# Designing a minibinder against a DUF4186 domain-containing protein

The target is a DUF4186 domain-containing protein from *Oxalobacter aliiformigenes*.

Target sequence: MKPTQKDFWEDSPNIASVPSPHDPVHSETPGTENFTIRHDHLVVLPDREHFFQERLVALSHSAFRNSFRLKQKELQYIQDKGLETVVRHAQDFVRTRLAPAKIPNDGKQTPMRGHPVFIAQHATGTCCRNCLRKWHGITPNTALSRQQQDYVVTMIMVWIQKQLNR

Starting binder sequence: MLSRKLEEEIAERAFLVILVMRIRAKISNLSPEEEREITLEVGEKIFRRDYGEEGFESFKRILDRYRQ

Predicted complex (target, then binder):
């Protein structure tokens, strides 16, 4: 059977709640908070791949963000569930846990373990609204637009790609 | 003609699709030709559905730009 997946961006969410609701503190401050991302005017650049690689370099200067790895358990999860399923999970986590303007337990909505996407979110500073502001210039207290949600998912997948290419 | 806002939306989504298909190709040890084939298949379904023929043509131009 061909591995033809339907449009995995638009499938209904099929994600159970993660059982570990508390996240460890991730208030690490890097030495360089010099990047403001304007999603309306600069998002569509010909060198988008280069943009995300520069974001990874910036994140690598944080000891906390640089400490995260996909280990064999998470790699096996990606293999077992399939990449399209993992992308759909990322989209659903971002839509439900990160996108709302007001989030119960903000700062604690992304578990530290249990899913490759959660690990990626901590590694990329996409784990809470404060980190989104700090690392990605995304304004807090306003729901994430669809474009901002797509950006966050892309940042997650760029990091996962780097992990798979070690 | 697609509006500027719509073209920006397409470009952002296209990059994610292309990235995801590249990862899939690596995991599955696909050839460059196979990677292109599945990327076009997925891109056609998404971009023709959401943006019409012009949107799919825009996706194909973007795909060609990112394949070096």
């Amino acid at each position: 059977m061909k591995p033809t997946q339907k449009d995995f961006w638009e499938d209904s969410p099929n994600i159970a709640s993660v059982p570990s609701p508390h996240d460890p503190v991730h208030s690490e401050t890097p030495g360089t908070e010099n990047f403001t991302i304007r999603h309306d005017h600069l998002v569509v650049l010909p060198d988008r791949e280069h943009f995300f690689q520069e974001r990874l370099v910036a994140l690598s200067h944080s000891a906390f963000r640089n400490s995260f790895r996909l280990k064999q358990k998470e790699l096996q999860y990606i293999q077992d569930k399939g990449l399209e399923t993992v992308v759909r999970h990322a989209q659903d986590f971002v839509r439900t846990r990160l996108a709302p303007a007001k989030i119960p337990n903000d700062g604690k909505q992304t578990p530290m373990r249990g899913h490759p996407v959660f690990i990626a979110q901590h590694a990329t500073g996409t784990c809470c609204r404060n980190c989104l502001r700090k690392w990605h210039g995304i304004t807090p207290n306003t729901a994430l637009s669809r474009q901002q949600q797509d950006y966050v998912v892309t940042m997650i997948m760029v990091w996962i790609q780097k992990q798979l290419n070690r | 003609m697609l509006s500027r806002k719509l073209e920006e939306e397409i470009a952002e989504r296209a990059f994610l699709v292309i990235l995801v298909m590249r990862i899939r190709a690596k995991i599955s040890n696909l050839s460059p030709e196979e990677e292109r084939e599945i990327t076009l298949e997925v891109g056609e379904k998404i971009f023709r559905r959401d943006y019409g023929e012009e949107g799919f043509e825009s996706f194909k131009r973007i795909l060609d730009r990112y394949r070096q």

All structures and all effects of substitutions described here are computational predictions, with nothing measured by experiment.

## 1. E8D/E12K/R49H/D50N

With E8D/E12K/R49H/D50N, the modelled interface deteriorates sharply relative to the starting design, our first reference. In that reference, binder Glu12 forms a salt bridge with target Arg48 and a hydrogen bond to Gln147, while binder Arg49 pairs with target Glu10. Binder Glu8 only grazes the target, and Asp50 has no stable contact.

The candidate cannot be placed reliably, so its contacts are unknown. A lysine facing target Arg48 would plausibly be repelled, but any of the four substitutions could contribute.

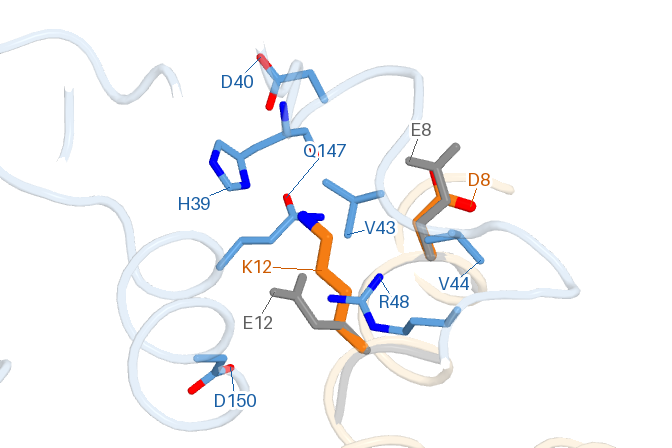
E12K and E8D are overlaid on the reference pose, with old side chains in gray, new ones in orange and target residues, including Val44, Arg48 and Gln147, in blue. In every panel, a dashed line is a polar contact in that particular model; the discussion ignores those that don't recur across predictions.

## 2. L16K/I27A/E41V

L16K/I27A/E41V is expected to reduce affinity greatly. In the reference, binder Leu16 rests against target Thr154 and Met157, binder Ile27 brushes target Ile78 and Leu164, and binder Glu41 has no regular partner. No dependable pose emerges for the candidate. The cost of burying a charge in place of Leu16 is a likely cause, although that substitution is not tested alone.

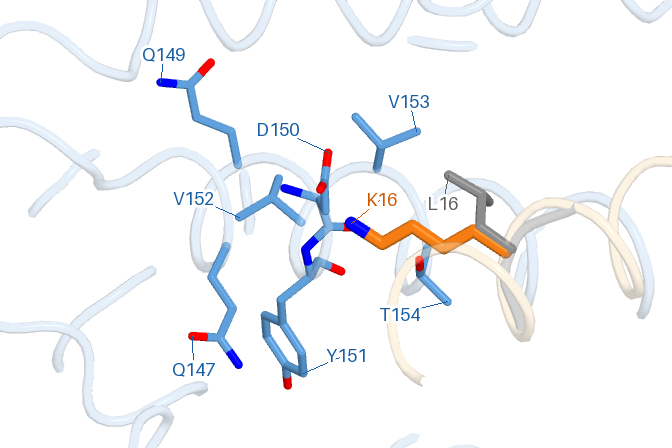
L16K is overlaid on the reference pose near target Asp150, Val153 and Thr154.

## 3. Y66A

Y66A is computed to be favorable, and this candidate becomes the reference. Tyr66, on the binder's third helix, lightly touches target Leu45, Pro46, Arg48 and Glu49, whereas alanine makes no lasting contact. The binder shifts, and its Arg22 loses a salt bridge to target Glu49. Removing a bulky, poorly engaged ring may let the binder settle, but the contacts alone do not explain the gain.

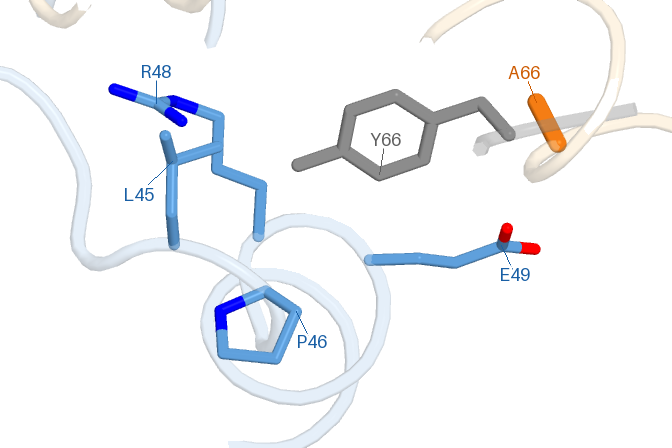
Y66A is shown with target Leu45, Pro46, Arg48 and Glu49.

## 4. I27R

The modelled interface improves with I27R, which is carried forward. Where isoleucine only skims the surface, binder Arg27 lies against target Leu164 and hydrogen-bonds to Gln79. The pose adjusts, adding a hydrogen bond from binder Lys26 to target Asn165. Arginine probably suits this mixed patch because its aliphatic stem can cover a nonpolar residue while its tip reaches a polar one.

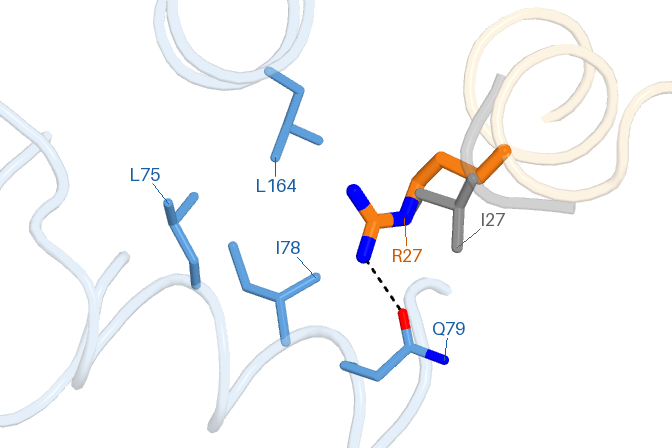
I27R is shown with target Ile78, Gln79 and Leu164.

## 5. R22K/K26Q/V42Y/Y51F

R22K/K26Q/V42Y/Y51F is expected to enhance affinity, and all four substitutions enter the reference. Binder Lys22 forms a salt bridge with target Glu49, which Arg22 scarcely reaches, and binder Tyr42 gains contact with target Glu84. Binder Gln26 gives up the hydrogen bond to target Asn165, while position 51 has no consistent contact before or after.

As the pose shifts, binder Glu12 settles against target Asp150 and Tyr151, and binder Arg13 pairs with that same aspartate. Binder Leu19 loses contact with target Gln161. The new charge pairs may outweigh the losses, but no single substitution can take the credit.

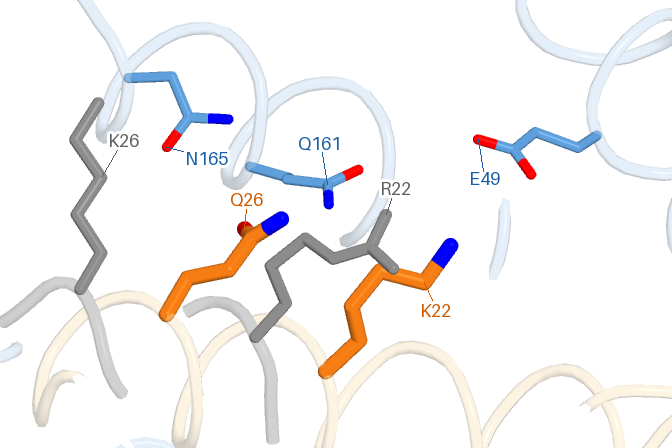
R22K and K26Q are shown with target Glu49, Gln161 and Asn165.

## 6. E35Y

E35Y is computed to be unfavorable, so the reference stands. Neither glutamate nor tyrosine at this position on the binder's second helix holds a contact with the target. The pose moves, but the contacts offer no explanation for the decline.

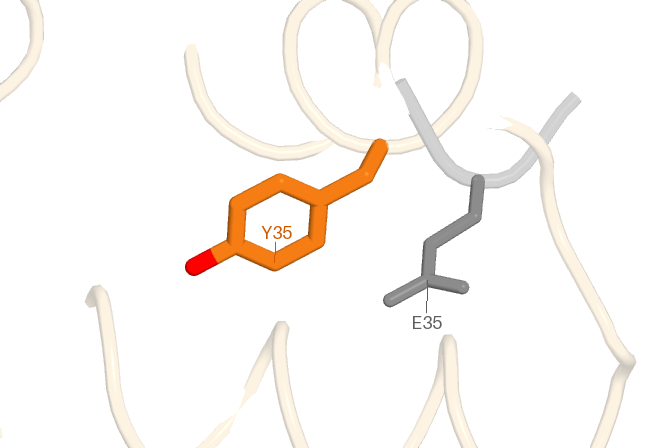
E35Y is shown with no target residue near enough to draw.

## 7. P32N

P32N leaves the modelled interface essentially unchanged and is not retained. Binder position 32 has no stable target partner with either side chain. Elsewhere, binder Ile18 moves against target Leu45, to no evident advantage.

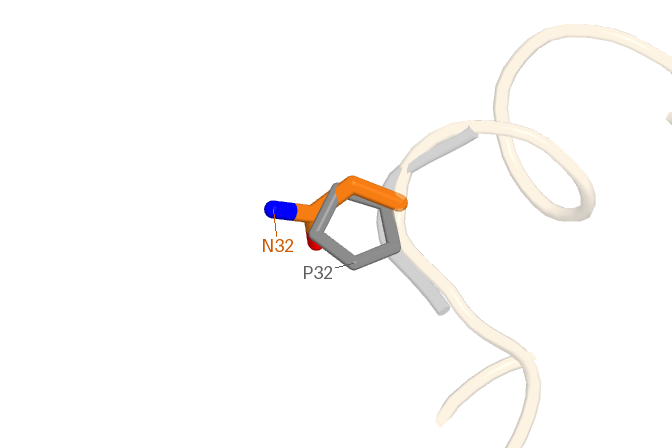
P32N is shown without any target residue in drawing range.

## 8. E9K

A large reduction in affinity is expected from E9K. Binder Glu9 lies against target Arg146, whereas Lys9 engages nothing consistently and the binder adopts a different pose. Reversing the charge beside an arginine probably creates repulsion, so charge can matter even without a salt bridge.

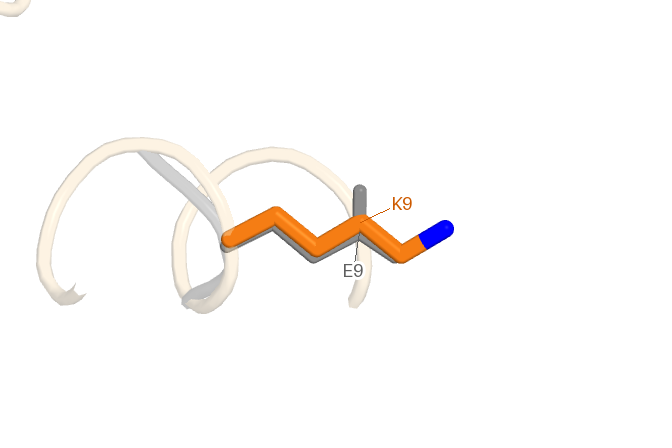
E9K is shown with the old binder overlaid on the new pose and no target residue close enough to draw.

## 9. L16V/I18R/I23V

The modelled interface deteriorates severely with L16V/I18R/I23V. In the reference, binder Leu16 nestles among target Val153, Thr154 and Met157, binder Ile23 meets target Leu83 and Gln161, and binder Ile18 grazes target Leu45.

The candidate has no trustworthy pose. The shorter valines may leave gaps and favor the helix less, while arginine brings charge toward a nonpolar patch. These effects cannot be separated.

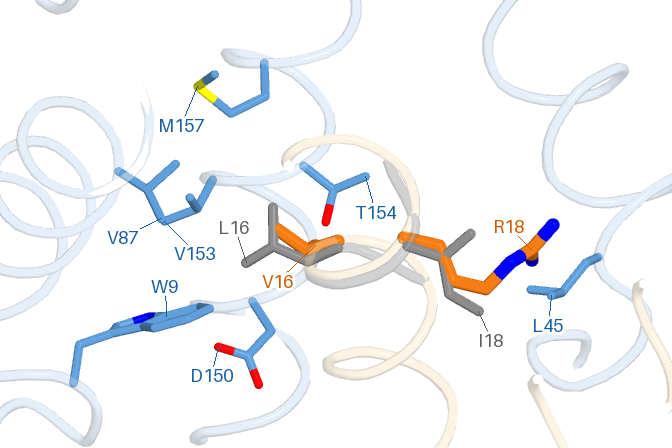
L16V and I18R are overlaid on the reference pose with target Leu45, Val153, Thr154 and Met157.

## 10. E12R/I18L/R27Q

E12R/I18L/R27Q is computed to be strongly unfavorable. Binder position 12 exchanges its salt bridge with target Arg48 for one with Asp150, yet remains against Arg48. Binder Arg13 loses its own bridge to that aspartate, and binder Leu16 withdraws from target Val153 and Thr154. Binder Gln27 keeps only a faint contact with target Leu164, and position 18 remains marginal.

Arg12 may be competing with its neighbor for one partner. A new salt bridge must be weighed against what disappears around it.

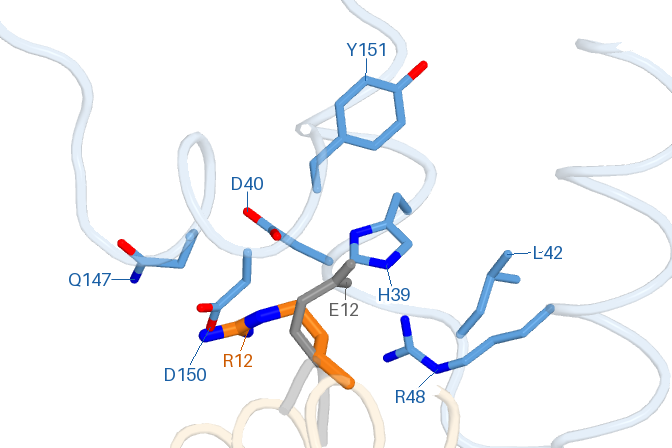
E12R is shown with target Arg48, Gln147, Asp150 and Tyr151.

## 11. I18M/E35Y/R67F

With I18M/E35Y/R67F, the modelled interface improves, giving a new reference. Binder Met18 packs against target Val44 and binder Tyr35 against target Leu42, while position 67 still has no steady partner. In the shifted pose, binder Phe15 also reaches target Val44, and binder Lys22 both touches target Leu42 and hydrogen-bonds to its backbone.

The gain plausibly comes from engaging this nonpolar target loop. E35Y alone is unfavorable in candidate 6, so it either depends on its companions or is a cost they outweigh.

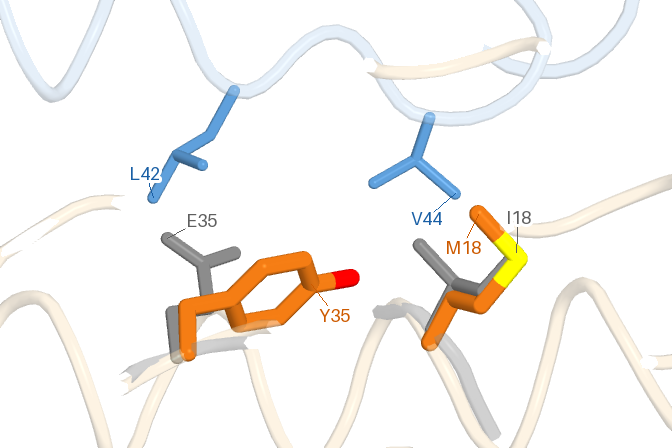
E35Y and I18M are shown near target Leu42 and Val44, with the old binder overlaid on the new pose.

## 12. R4T/E9P/D50K

R4T/E9P/D50K is expected to reduce affinity substantially. The backbone hydrogen bond between binder Asp50 and target Arg146 disappears, binder Pro9 only brushes target Gln147, and position 4 remains unengaged. Binder Glu12, Met21 and Arg27 lose their packing with target Gln147, Glu84 and Leu164, respectively. Proline lacks the amide hydrogen used in helical bonding and may distort the first helix, although D50K could matter as well.

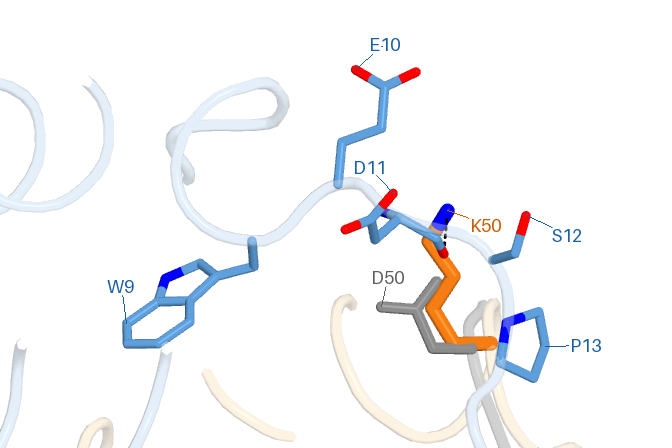
D50K is shown near target Trp9, Glu10 and Asp11, with the old binder overlaid on the new pose.

## 13. E12R

On its own, E12R is computed to be highly unfavorable. Binder Glu12 pairs with target Arg48 and lies against Gln147, Asp150 and Tyr151. With arginine, the binder takes a different pose, in which Arg12 makes a backbone hydrogen bond with target Gln91 and a salt bridge with Asp92, close to the like charge of Arg95. This single substitution suggests that the original site disfavors a positive charge, consistent with candidates 1 and 10.

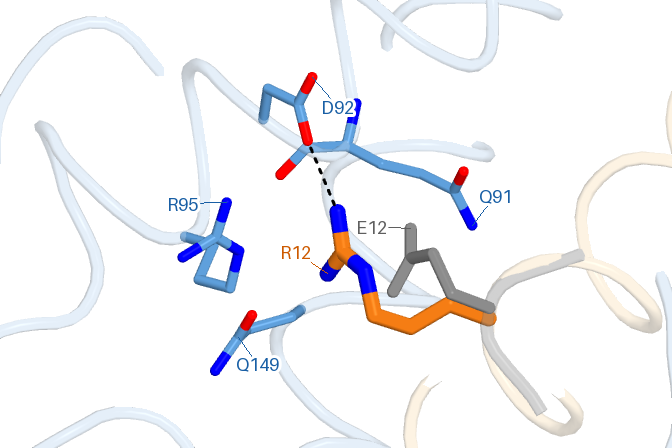
E12R is shown with target Gln91, Asp92 and Arg95, with the old binder overlaid on the new pose.

## 14. F15I/V20I/R24K/F67H

The modelled interface deteriorates markedly with F15I/V20I/R24K/F67H. Binder Phe15 fits among target Val44, Leu45, Arg48, Glu49, Phe52 and Thr154, and isoleucine retains only Arg48. Binder Lys22 also loses its hold on target Leu42 and Val44.

Binder Ile20 keeps the contact with target Val87, binder Lys24 keeps the bridge to target Glu84, and both add target Leu83. Position 67 stays unengaged. Loss of the aromatic ring is therefore the leading suspect, though it is not isolated.

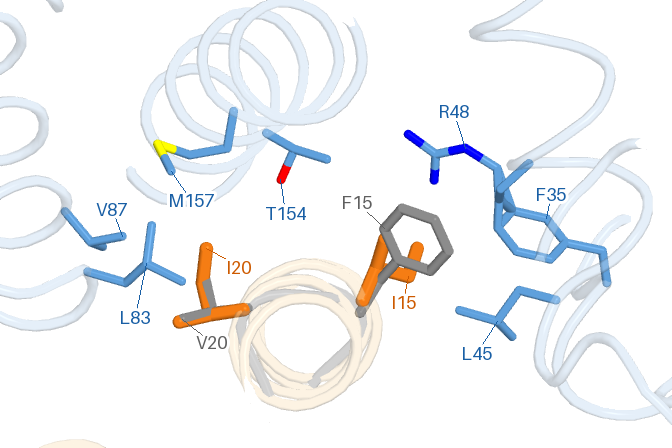
F15I and V20I are shown with target Leu45, Arg48, Leu83 and Val87, with the old binder overlaid on the new pose.

## 15. E12D

E12D is computed to be roughly neutral, and the reference keeps Glu12. Aspartate preserves the salt bridge to target Arg48 and hydrogen-bonds to Gln147. As the pose shifts, binder Glu8 also pairs with target Arg48, while binder Lys22 loses target Val44 and Glu49. Negative charge appears to matter more than side-chain length at position 12.

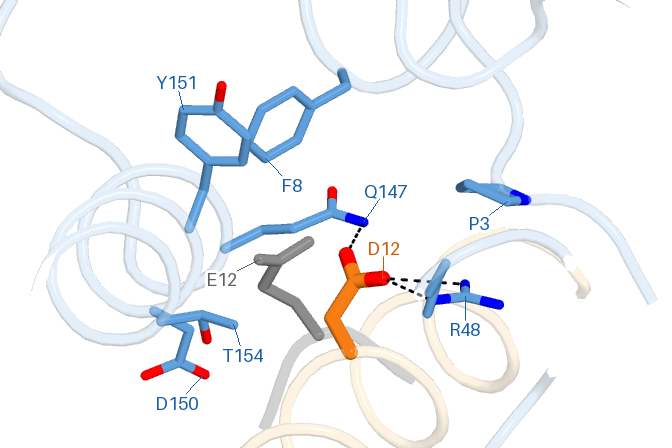
E12D is shown with target Arg48, Gln147, Asp150 and Tyr151.

## 16. R24M

R24M is expected to reduce affinity. The salt bridge from binder Arg24 to target Glu84 gives way to methionine packing against target Leu83. Binder Val20 also reaches that leucine, but binder Met21 loses target Glu84. The added nonpolar contact apparently does not repay the lost charge pair.

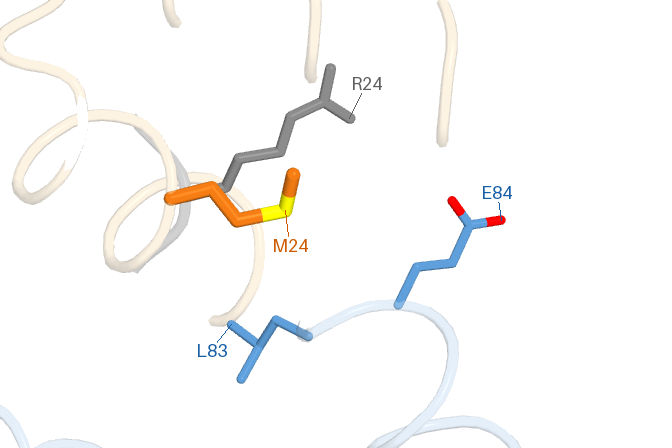
R24M is shown with target Leu83 and Glu84.

## 17. F15E/L30K/Q68K

F15E/L30K/Q68K is computed to be very unfavorable, and the candidate cannot be positioned with confidence. Binder Leu30 and Gln68 are loop residues without stable target contacts, so suspicion falls on F15E. It replaces a well-packed ring with a carboxylate near target Phe52 and the negative Glu49, although the two lysines may contribute indirectly.

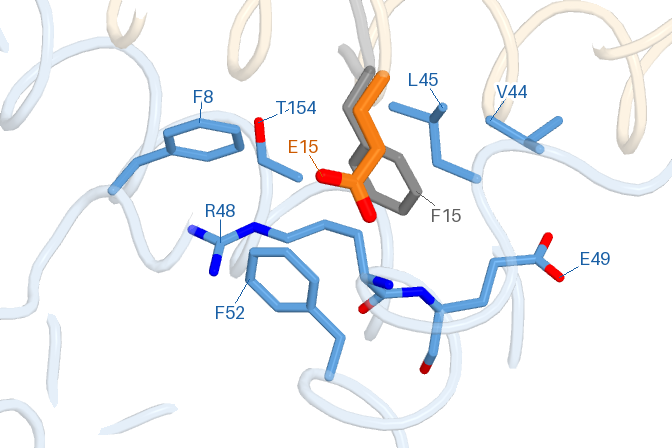
F15E is overlaid on the reference pose among target Val44, Leu45, Arg48, Glu49 and Phe52.

## The final design

Candidate 11 is the best overall, with a confidently modelled interface that is greatly improved over the start. It carries I18M/R22K/K26Q/I27R/E35Y/V42Y/Y51F/Y66A/R67F.

Final binder sequence: MLSRKLEEEIAERAFLVMLVMKIRAQRSNLSPEEYREITLEYGEKIFRRDFGEEGFESFKRILDRAFQ

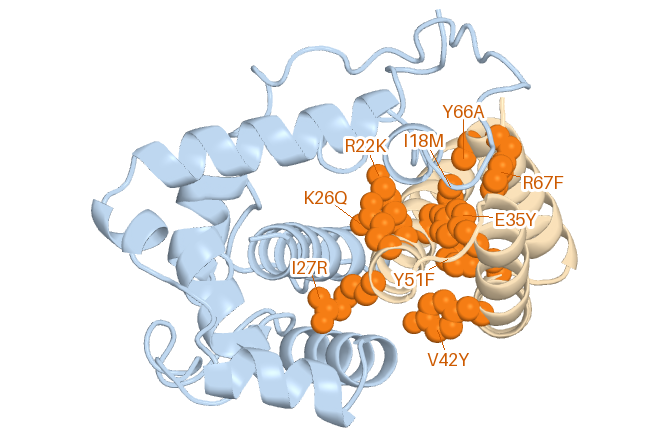
The final complex shows the target in pale blue and the binder in pale orange, with side chains that differ from the start as orange spheres.

## What this target wants from a binder

The predictions favor a first helix with a well-filled nonpolar face. On the binder, this means an aromatic ring at position 15 and aliphatic side chains at 16, 19, 20 and 23, which together cover target Phe52, Leu83, Val87, Thr154, Met157 and Val158. The support here comes from contacts and grouped substitutions.

Around that face, they favor complementary charges. Single substitutions support an acid at binder position 12 for target Arg48, glutamate at 9 near target Arg146, and a positive residue at 24 for target Glu84. Binder Arg13 and Lys22 add pairs with target Asp150 and Glu49. At the margins, the favored design places binder Arg27 against target Leu164, binder Met18 and Tyr35 against target Val44 and Leu42, and a small residue at 66.

The predictions argue against positive charge at binder position 9 or 12 and against trading the salt bridge at 24 for nonpolar packing. With less certainty, they also discourage smaller or charged side chains at 15 and 16, and proline within the first helix.